The target is a lasso peptide biosynthesis PqqD family chaperone from Kribbella.

Target sequence: MRYTLAPGMSWTDTDEGMVLLNEKSGSYLTLNRTGATVLHGILDGKSPDELIATLQASYPDASERIAADVGQLMTSFEQAGVLRP

Starting minibinder: SIEEEIEELLEILERLQKKYKNRELEPIVIVNPNFGGRGSEELTEEEAEKIFKLRFKVIQRLKKRIEELRAKQ

Computed backbone of the complex, before any changes:
């Protein structure tokens, strides 16, 4: 499944993640470094499963919960209007 | 229609200009992953600065787009 950035979203990188702006409402959200890695990966065409595997290799101590955290984040991106399927 | 698009963009522009002028910060709450990153609830100075920079860029883009649409009428 491929996702694209929703047309009404803008963003910029920060030292420790990302900030995003909903262009219609003016509301913002922030992503920490890990959340930004997921979003950048999705926009680059990686699947959530591929990102989960990569993150599990990078953070073995968190391996058990990474799939759940990525899944929750993907749901949040869709519900907040960040991504379009 | 061009007229409907202009009206929508003007509404958005007014909203953003007001939030920008008043320095309003309204979060969309999401749950960030707890691993490999911070879990801070407060905006950093950099994050706030970049949010306002993004708003300014969007405001300028909207003004230009409205100008372009009006030229087509």
């Amino acid at each position: 499944m491929r996702y694209t950035l929703a047309p009404g979203m803008s963003w910029t990188d920060t030292d420790e993640g990302m900030v995003l702006l909903n262009e219609k409402s003016g509301s913002y959200l922030t992503l920490n470094r890990t959340g930004a890695t997921v979003l950048h990966g999705i926009l680059d065409g990686k699947s959530p499963d591929e990102l989960i595997a990569t993150l599990q290799a990078s953070y073995p101590d968190a391996s058990e919960r990474i799939a759940a955290d990525v899944g929750q984040l993907m749901t949040s991106f869709e519900q907040a209007g960040v991504l379009r399927p | 229609s061009i007229e409907e698009e202009i009206e929508e963009l003007l509404e958005i522009l007014e909203r953003l200009q007001k939030k920008y002028k008043n320095r309003e910060l309204e979060p969309i709450v999401i749950v960030n992953p707890n691993f490999g990153g911070r879990g801070s609830e407060e905006l950093t100075e950099e994050e706030a600065e970049k949010i306002f920079k993004l708003r300014f860029k969007v405001i300028q883009r909207l003004k230009k787009r409205i100008e372009e649409l009006r030229a087509k009428q």

All structures and binding effects here come from computation, not measurement.

## Mutant 1

Problem: Binder Arg15 hydrogen-bonds to the target's Lys24 backbone and touches Ser25, while binder Leu16 makes little contact. Do Arg15 to Glu and Leu16 to Arg make the binder less sticky?

Solution: Yes, predicted binding is far weaker than for the starting design, our first reference. Arg16 bonds to the backbone of target Glu23 and Lys24, but Glu15 disengages, plausibly because a carboxylate cannot donate hydrogen bonds to carbonyls.

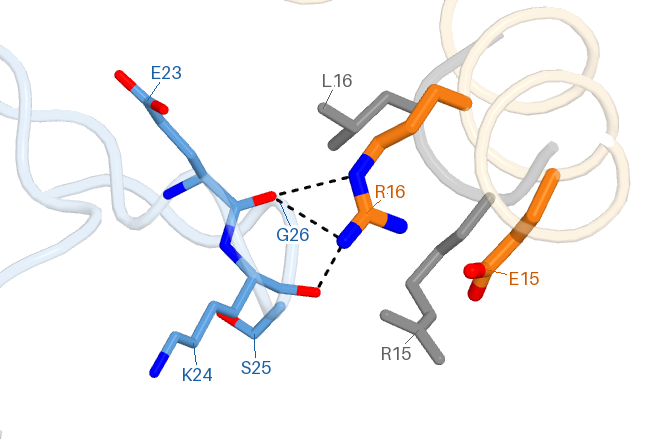
Arg15 to Glu and Leu16 to Arg (old gray, new orange) beside target Glu23 through Gly26 (blue). Here and below, any dashes link polar atoms that lie close in one sampled model; the discussion ignores those that don't recur across predictions.

## Mutant 2

Problem: Binder Leu16 grazes target Glu23, Ser25 and Gly26, and binder Asn34 grazes target Arg65 and Asp69. Would Leu16 to Gly with Asn34 to Phe improve the binder?

Solution: Probably not; modelled binding is worse. Phe34 reaches target Thr34 and Ile66, but binder Asn32 loses backbone partners. Glycine may also loosen the first helix.

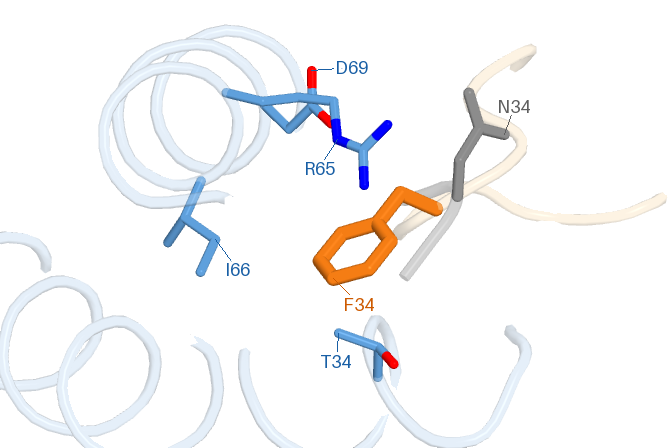
Asn34 to Phe near target Thr34, Arg65, Ile66 and Asp69.

## Mutant 3

Problem: Binder Leu54 nestles against target Ser10, Trp11 and Leu21, and binder Arg61 forms a salt bridge with target Glu23. True or false: Leu54 to Lys with Arg61 to Gln weakens binding.

Solution: True, and the predicted loss is large. Lys54 keeps only target Leu21, and the salt bridge disappears. Putting charge on a greasy patch and removing a charge pair could both hurt.

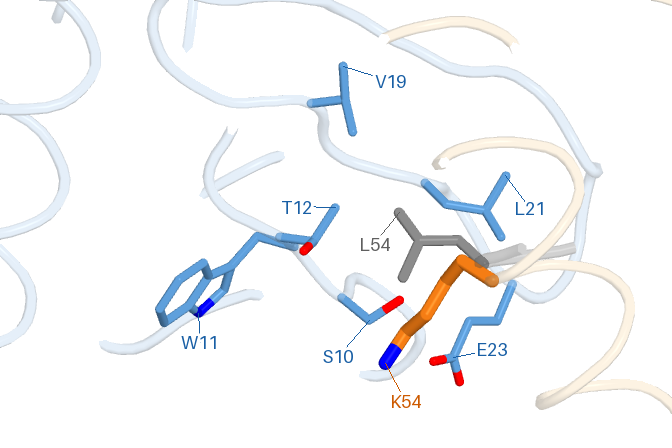
Leu54 to Lys near target Ser10, Trp11 and Leu21.

## Mutant 4

Problem: Binder Glu26 pairs backbone to backbone with target Tyr28, and binder Leu54 covers target Trp11 and Leu21. Suppose Glu26 to Asn and Leu54 to Tyr are introduced. What happens?

Solution: Binding is predicted to weaken sharply. No reliable bound arrangement emerges, so contacts cannot explain why.

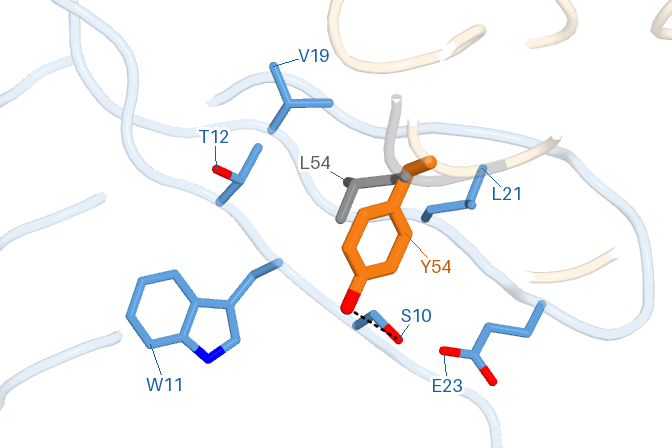
Leu54 to Tyr with target Ser10, Trp11 and Leu21.

## Mutant 5

Problem: Binder Arg38 bonds through its backbone to target Asn32, while binder Lys50 touches target Thr12 and bonds to the Asp13 backbone. How would you summarise the effect of Arg38 to Phe with Lys50 to Tyr?

Solution: Greatly reduced predicted binding. Tyr50 lies against target Thr12, Thr14 and Val19, but Phe38 disengages and the binder loop loses hydrogen bonds to target Thr34, which may outweigh the added packing.

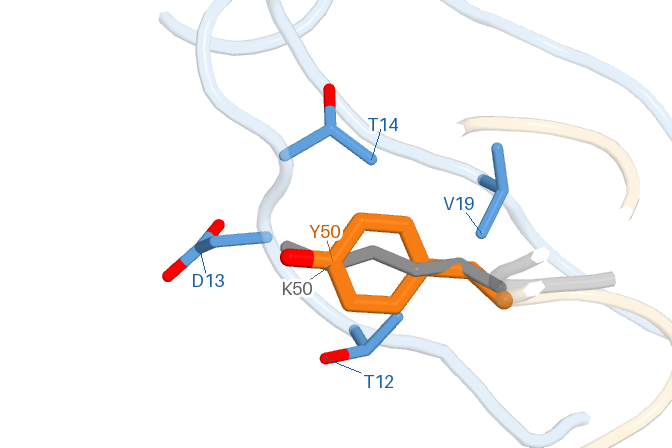
Lys50 to Tyr near target Thr12, Asp13, Thr14 and Val19.

## Mutant 6

Problem: Binder Ile30 touches target Leu29, Leu31 and Ser76, and binder Glu47 touches target Val19 and Thr30. Is the binder less sticky with Ile30 to Met and Glu47 to Tyr?

Solution: Yes, much less, as modelled. Met30 reaches target Phe77 and Tyr47 adds hydrogen bonds, yet bonds to target Ser25, Tyr28 and Thr34 vanish. The longer side chains may disturb the wider fit.

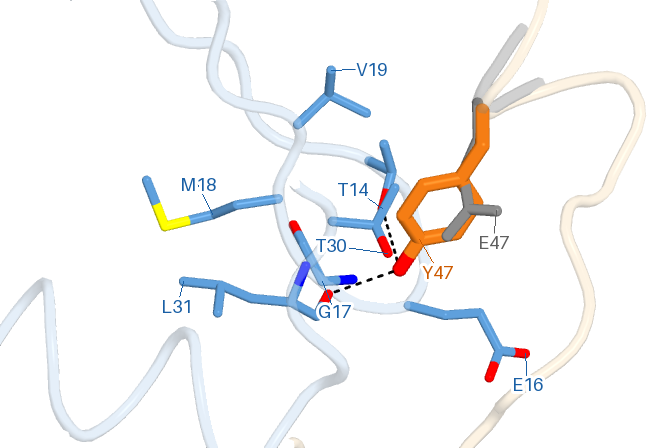
Glu47 to Tyr near target Thr14, Gly17, Val19 and Thr30.

## Mutant 7

Problem: In the binder loop, Gly37 skims target Asn32 and Thr34, and the Arg38 backbone bonds to target Asn32. Would Gly37 to Ile with Arg38 to Lys make a better binder?

Solution: Probably, yes; predicted binding improves, and this becomes the reference. Ile37 meets target Leu73, while Lys38 and binder Gly36 pair with the backbones of target Thr30 and Asn32. Hydrophobic packing and backbone pairing may both contribute.

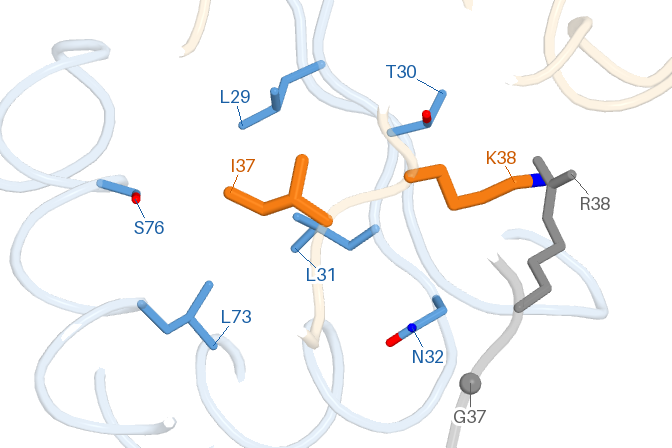
Gly37 to Ile and Arg38 to Lys near target Thr30, Asn32 and Leu73, with the old binder overlaid on the new pose.

## Mutant 8

Problem: Binder Leu43 rests on target Tyr28, which binder Leu25 only brushes. True or false: with Leu25 to Asp and Leu43 to Arg, binding falls below the reference.

Solution: True, far below in the prediction. Both new residues touch target Tyr28, and Arg43 hydrogen-bonds to it, but the ring may prefer nonpolar neighbours.

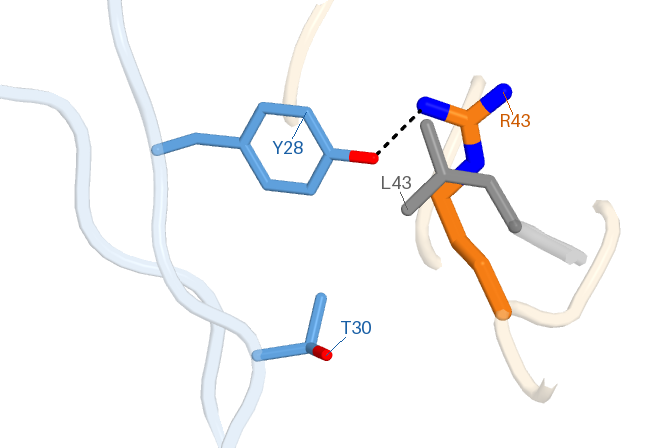
Leu43 to Arg beside target Tyr28 and Thr30.

## Mutant 9

Problem: Binder Lys19 bonds to the target's Ser25 backbone. Binder Ile28 pairs with target Tyr28 and touches Ser27 and Ala80. What happens if we introduce Lys19 to Arg and Ile28 to Arg?

Solution: Computed binding drops steeply. Arg19 keeps its bond and Arg28 bonds to target Thr30, but backbone pairing with target Tyr28 moves from binder positions 26 and 28 to Val29, suggesting an unfavorable slip of the loop.

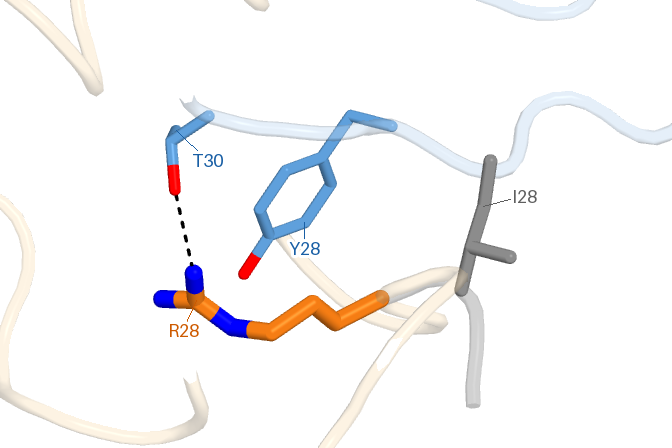
Ile28 to Arg near target Tyr28 and Thr30, with the old binder overlaid.

## Mutant 10

Problem: Binder Arg15 bonds to the target's Lys24 backbone, and binder Leu43 touches target Tyr28. What, in brief, follows from Arg15 to Gln with Leu43 to His?

Solution: Much weaker predicted binding. His43 hydrogen-bonds to target Tyr28, but Gln15 scarcely reaches the target, and binder Glu26 and Lys38 lose their backbone pairing. The new bond apparently cannot compensate.

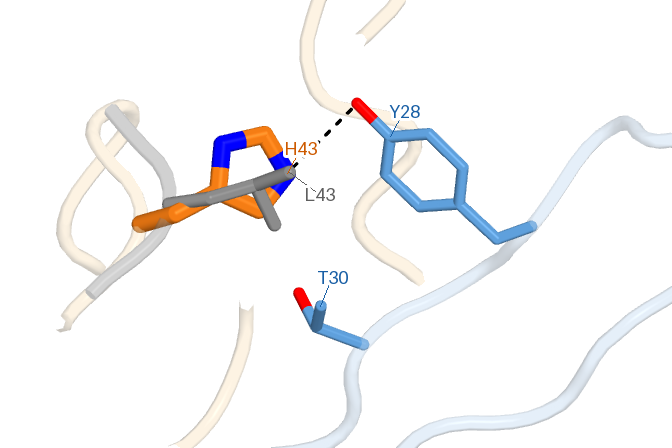
Leu43 to His beside target Tyr28 and Thr30.

## Mutant 11

Problem: Binder Glu26 pairs with target Tyr28, and binder Arg61 bridges to target Glu23. Do Glu26 to Met and Arg61 to Ile reduce stickiness?

Solution: Yes, the predicted reduction is large, and no trustworthy pose is found. Isoleucine cannot form the salt bridge, which is one possible cause.

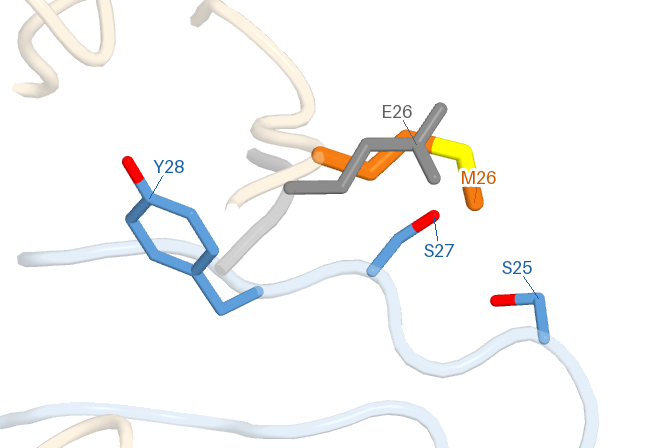
Glu26 to Met with target Ser25, Ser27 and Tyr28.

## Mutant 12

Problem: Binder Phe35 lies against target Thr34, Asp69 and Val70, while binder Glu26 pairs with target Tyr28. Would Glu26 to Ile with Phe35 to Gly help?

Solution: Probably not; modelled binding is far worse. Ile26 keeps the pairing, while Gly35 trades packing for a backbone bond to target Asn32. Added loop flexibility or the missing glutamate could be responsible.

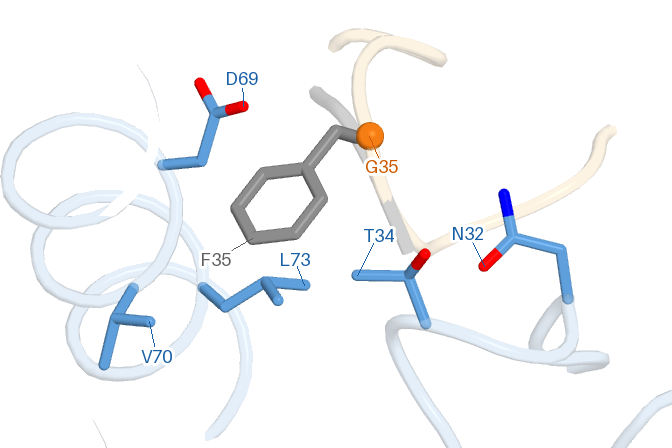
Phe35 to Gly near target Asn32, Thr34, Asp69 and Val70.

## Mutant 13

Problem: Binder Ile28 contacts target Ser27, Tyr28 and Ala80, and binder Arg61 pairs with the charge of target Glu23. True or false: Ile28 to Val with Arg61 to Phe binds less well than the reference.

Solution: True, by a wide predicted margin. Val28 preserves backbone pairing, but Phe61 finds no lasting partner and other loop contacts lapse. The lost salt bridge is a likely contributor.

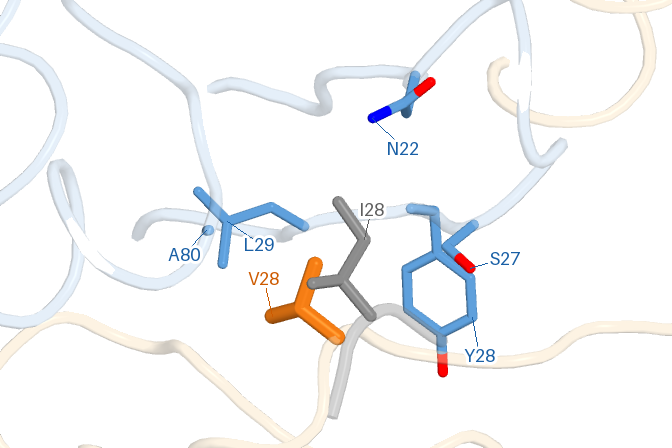
Ile28 to Val near target Ser27, Tyr28, Leu29 and Ala80.

## Mutant 14

Problem: Binder Asn34 touches target Gln72 and hydrogen-bonds to Ser76, while binder Ser40 has no stable contact. Suppose we make Asn34 to Pro and Ser40 to Pro. How does binding respond?

Solution: It is predicted to improve, making this the reference. Pro34 sits against target Gln72, Leu73 and Ser76, while Pro40 just grazes target Tyr28. Proline restricts the backbone, so either mutation may steady the loop's bound shape.

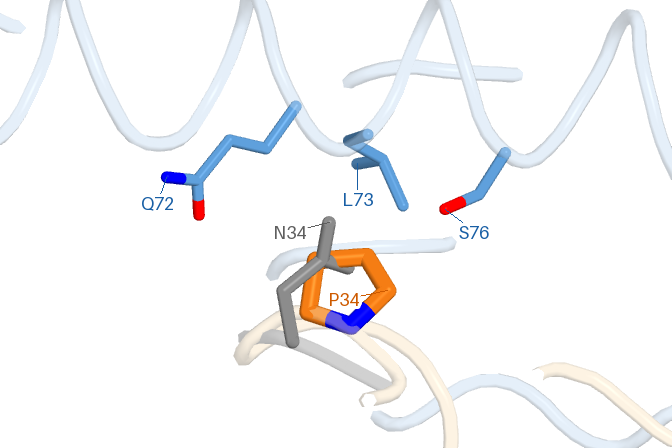
Asn34 to Pro beside target Gln72, Leu73 and Ser76.

## Mutant 15

Problem: Binder Lys38 runs along target Thr30 through Asn32, and binder Glu47 touches target Val19 and Thr30. How would you sum up Lys38 to His with Glu47 to Asp?

Solution: Strongly reduced computed binding. His38 loses its hold, and the shorter Asp47 touches target Thr14 and Val19. Both let go of target Thr30, which may explain the decline.

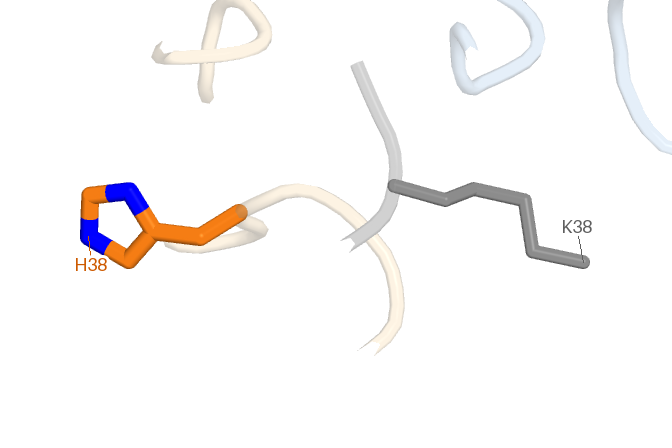
Lys38 to His, with the old binder overlaid and no target residue near enough to draw.

## Mutant 16

Problem: Binder Glu3 has no persistent contact, whereas binder Pro34 touches target Gln72, Leu73 and Ser76. Do Glu3 to Lys and Pro34 to Asn leave the binder less sticky?

Solution: No, it is predicted to be about equally sticky, and the reference stands. Lys3 stays uninvolved, while Asn34 bonds to target Asn32 and Asp69. These bonds may offset lost packing, so Pro34 seems dispensable here.

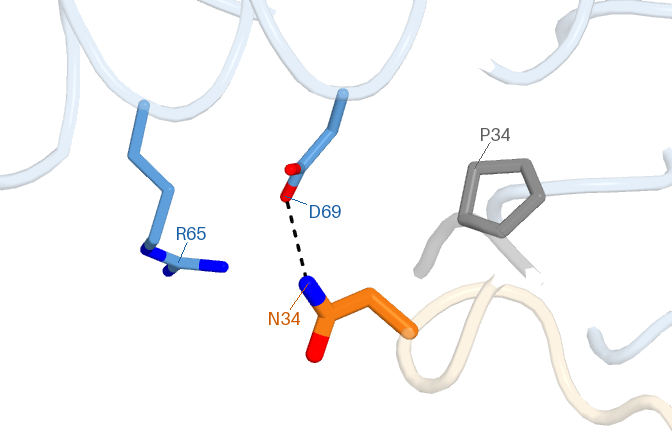
Pro34 to Asn near target Arg65 and Asp69, with the old binder overlaid.

## Mutant 17

Problem: Binder Glu47 contacts target Val19 and Thr30, and binder Arg55 bonds to the target's Gly26 backbone. Would Glu47 to Tyr with Arg55 to His be an improvement?

Solution: Probably not; predicted binding is much worse. Tyr47 adds target Glu16 and His55 meets target Leu21 and Tyr28, but the binder shifts and its Glu26 loses backbone pairing. As in mutant 6, tyrosine may be too bulky here.

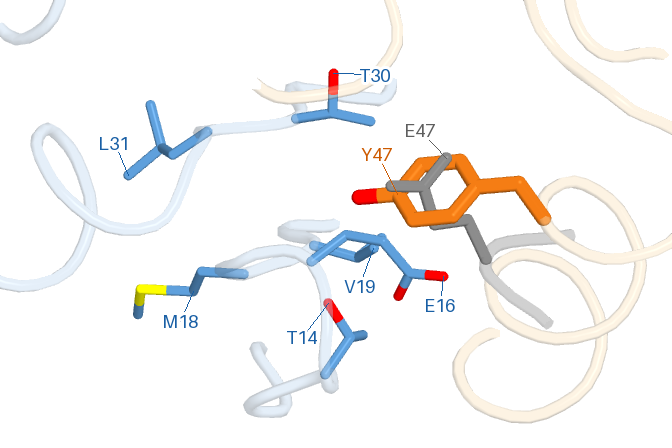
Glu47 to Tyr near target Glu16, Val19 and Thr30.

## Mutant 18

Problem: Binder Lys19 bonds to the target's Ser25 backbone, and binder Ile37 touches target Leu29 and Leu73. True or false: Lys19 to Pro with Ile37 to Glu impairs binding.

Solution: True, severely so in the model. The pose moves, Pro19 loses the bond, and Glu37 merely brushes target Asn32. Proline probably disrupts the first helix, and a charge is unlikely to suit the leucine patch.

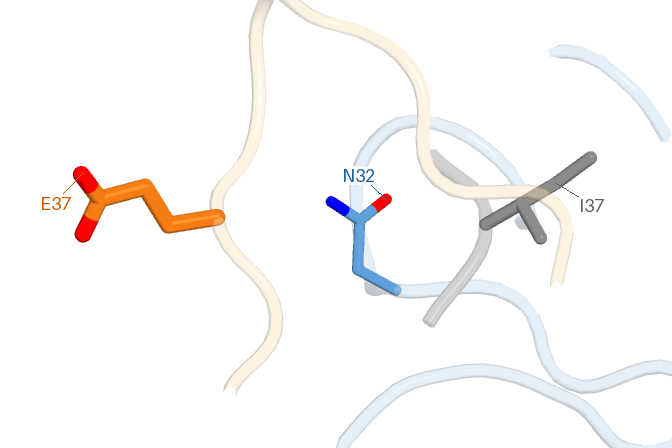
Ile37 to Glu near target Asn32, with the old binder overlaid.

## Mutant 19

Problem: Binder Phe35 rests on target Thr34, Asp69 and Leu73, and binder Arg55 bonds to the target's Gly26 backbone. Suppose Phe35 to Pro and Arg55 to Met are introduced. What happens?

Solution: Predicted binding improves, and both mutations are kept. Pro35 hardly contacts the target, while Met55 settles against target Leu21 and binder Leu25 against target Tyr28. Nonpolar packing and a stiffer loop may outweigh the lost ring.

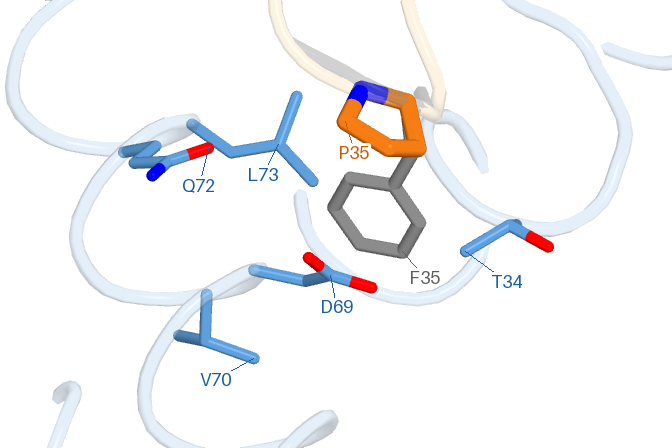
Phe35 to Pro near target Thr34, Asp69, Gln72 and Leu73.

## What the target wants

Mutant 19 is the best design overall, with far better predicted binding than the start and a confidently modelled interface. It carries Asn34 to Pro, Phe35 to Pro, Gly37 to Ile, Arg38 to Lys, Ser40 to Pro and Arg55 to Met.

Final sequence: SIEEEIEELLEILERLQKKYKNRELEPIVIVNPPPGIKGPEELTEEEAEKIFKLMFKVIQRLKKRIEELRAKQ

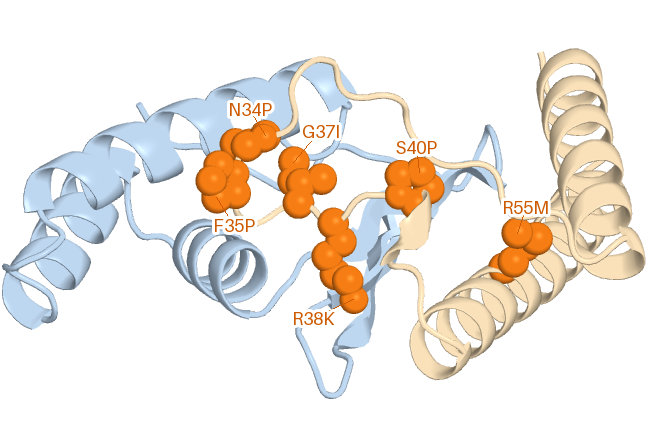
The final complex, with the target pale blue, the binder pale orange and side chains changed from the start as orange spheres.

The predictions favor a binder loop that pairs its backbone with the target: Glu26 and Ile28 with target Tyr28, Lys38 with target Thr30, and Gly36 with target Asn32. Nearby prolines appear to support this shape.

They also favor nonpolar side chains at binder positions 28, 30 and 37, facing target Leu29, Leu73 and Ala80, and at 43, 51, 54 and 55, covering target Tyr28, Val19, Trp11 and Leu21. Positive residues suit the polar edge, where binder Arg15 and Lys19 bond to the target backbone and binder Arg61 meets target Glu23.

Because mutations come in pairs, individual blame remains an inference. Still, the predictions argue against charges at binder positions 28, 37, 43 and 54, rings at 38 and 47, helix breakers in the first helix, and replacing Glu26 or Arg61. Extra side-chain hydrogen bonds seldom appear to repay lost backbone pairing.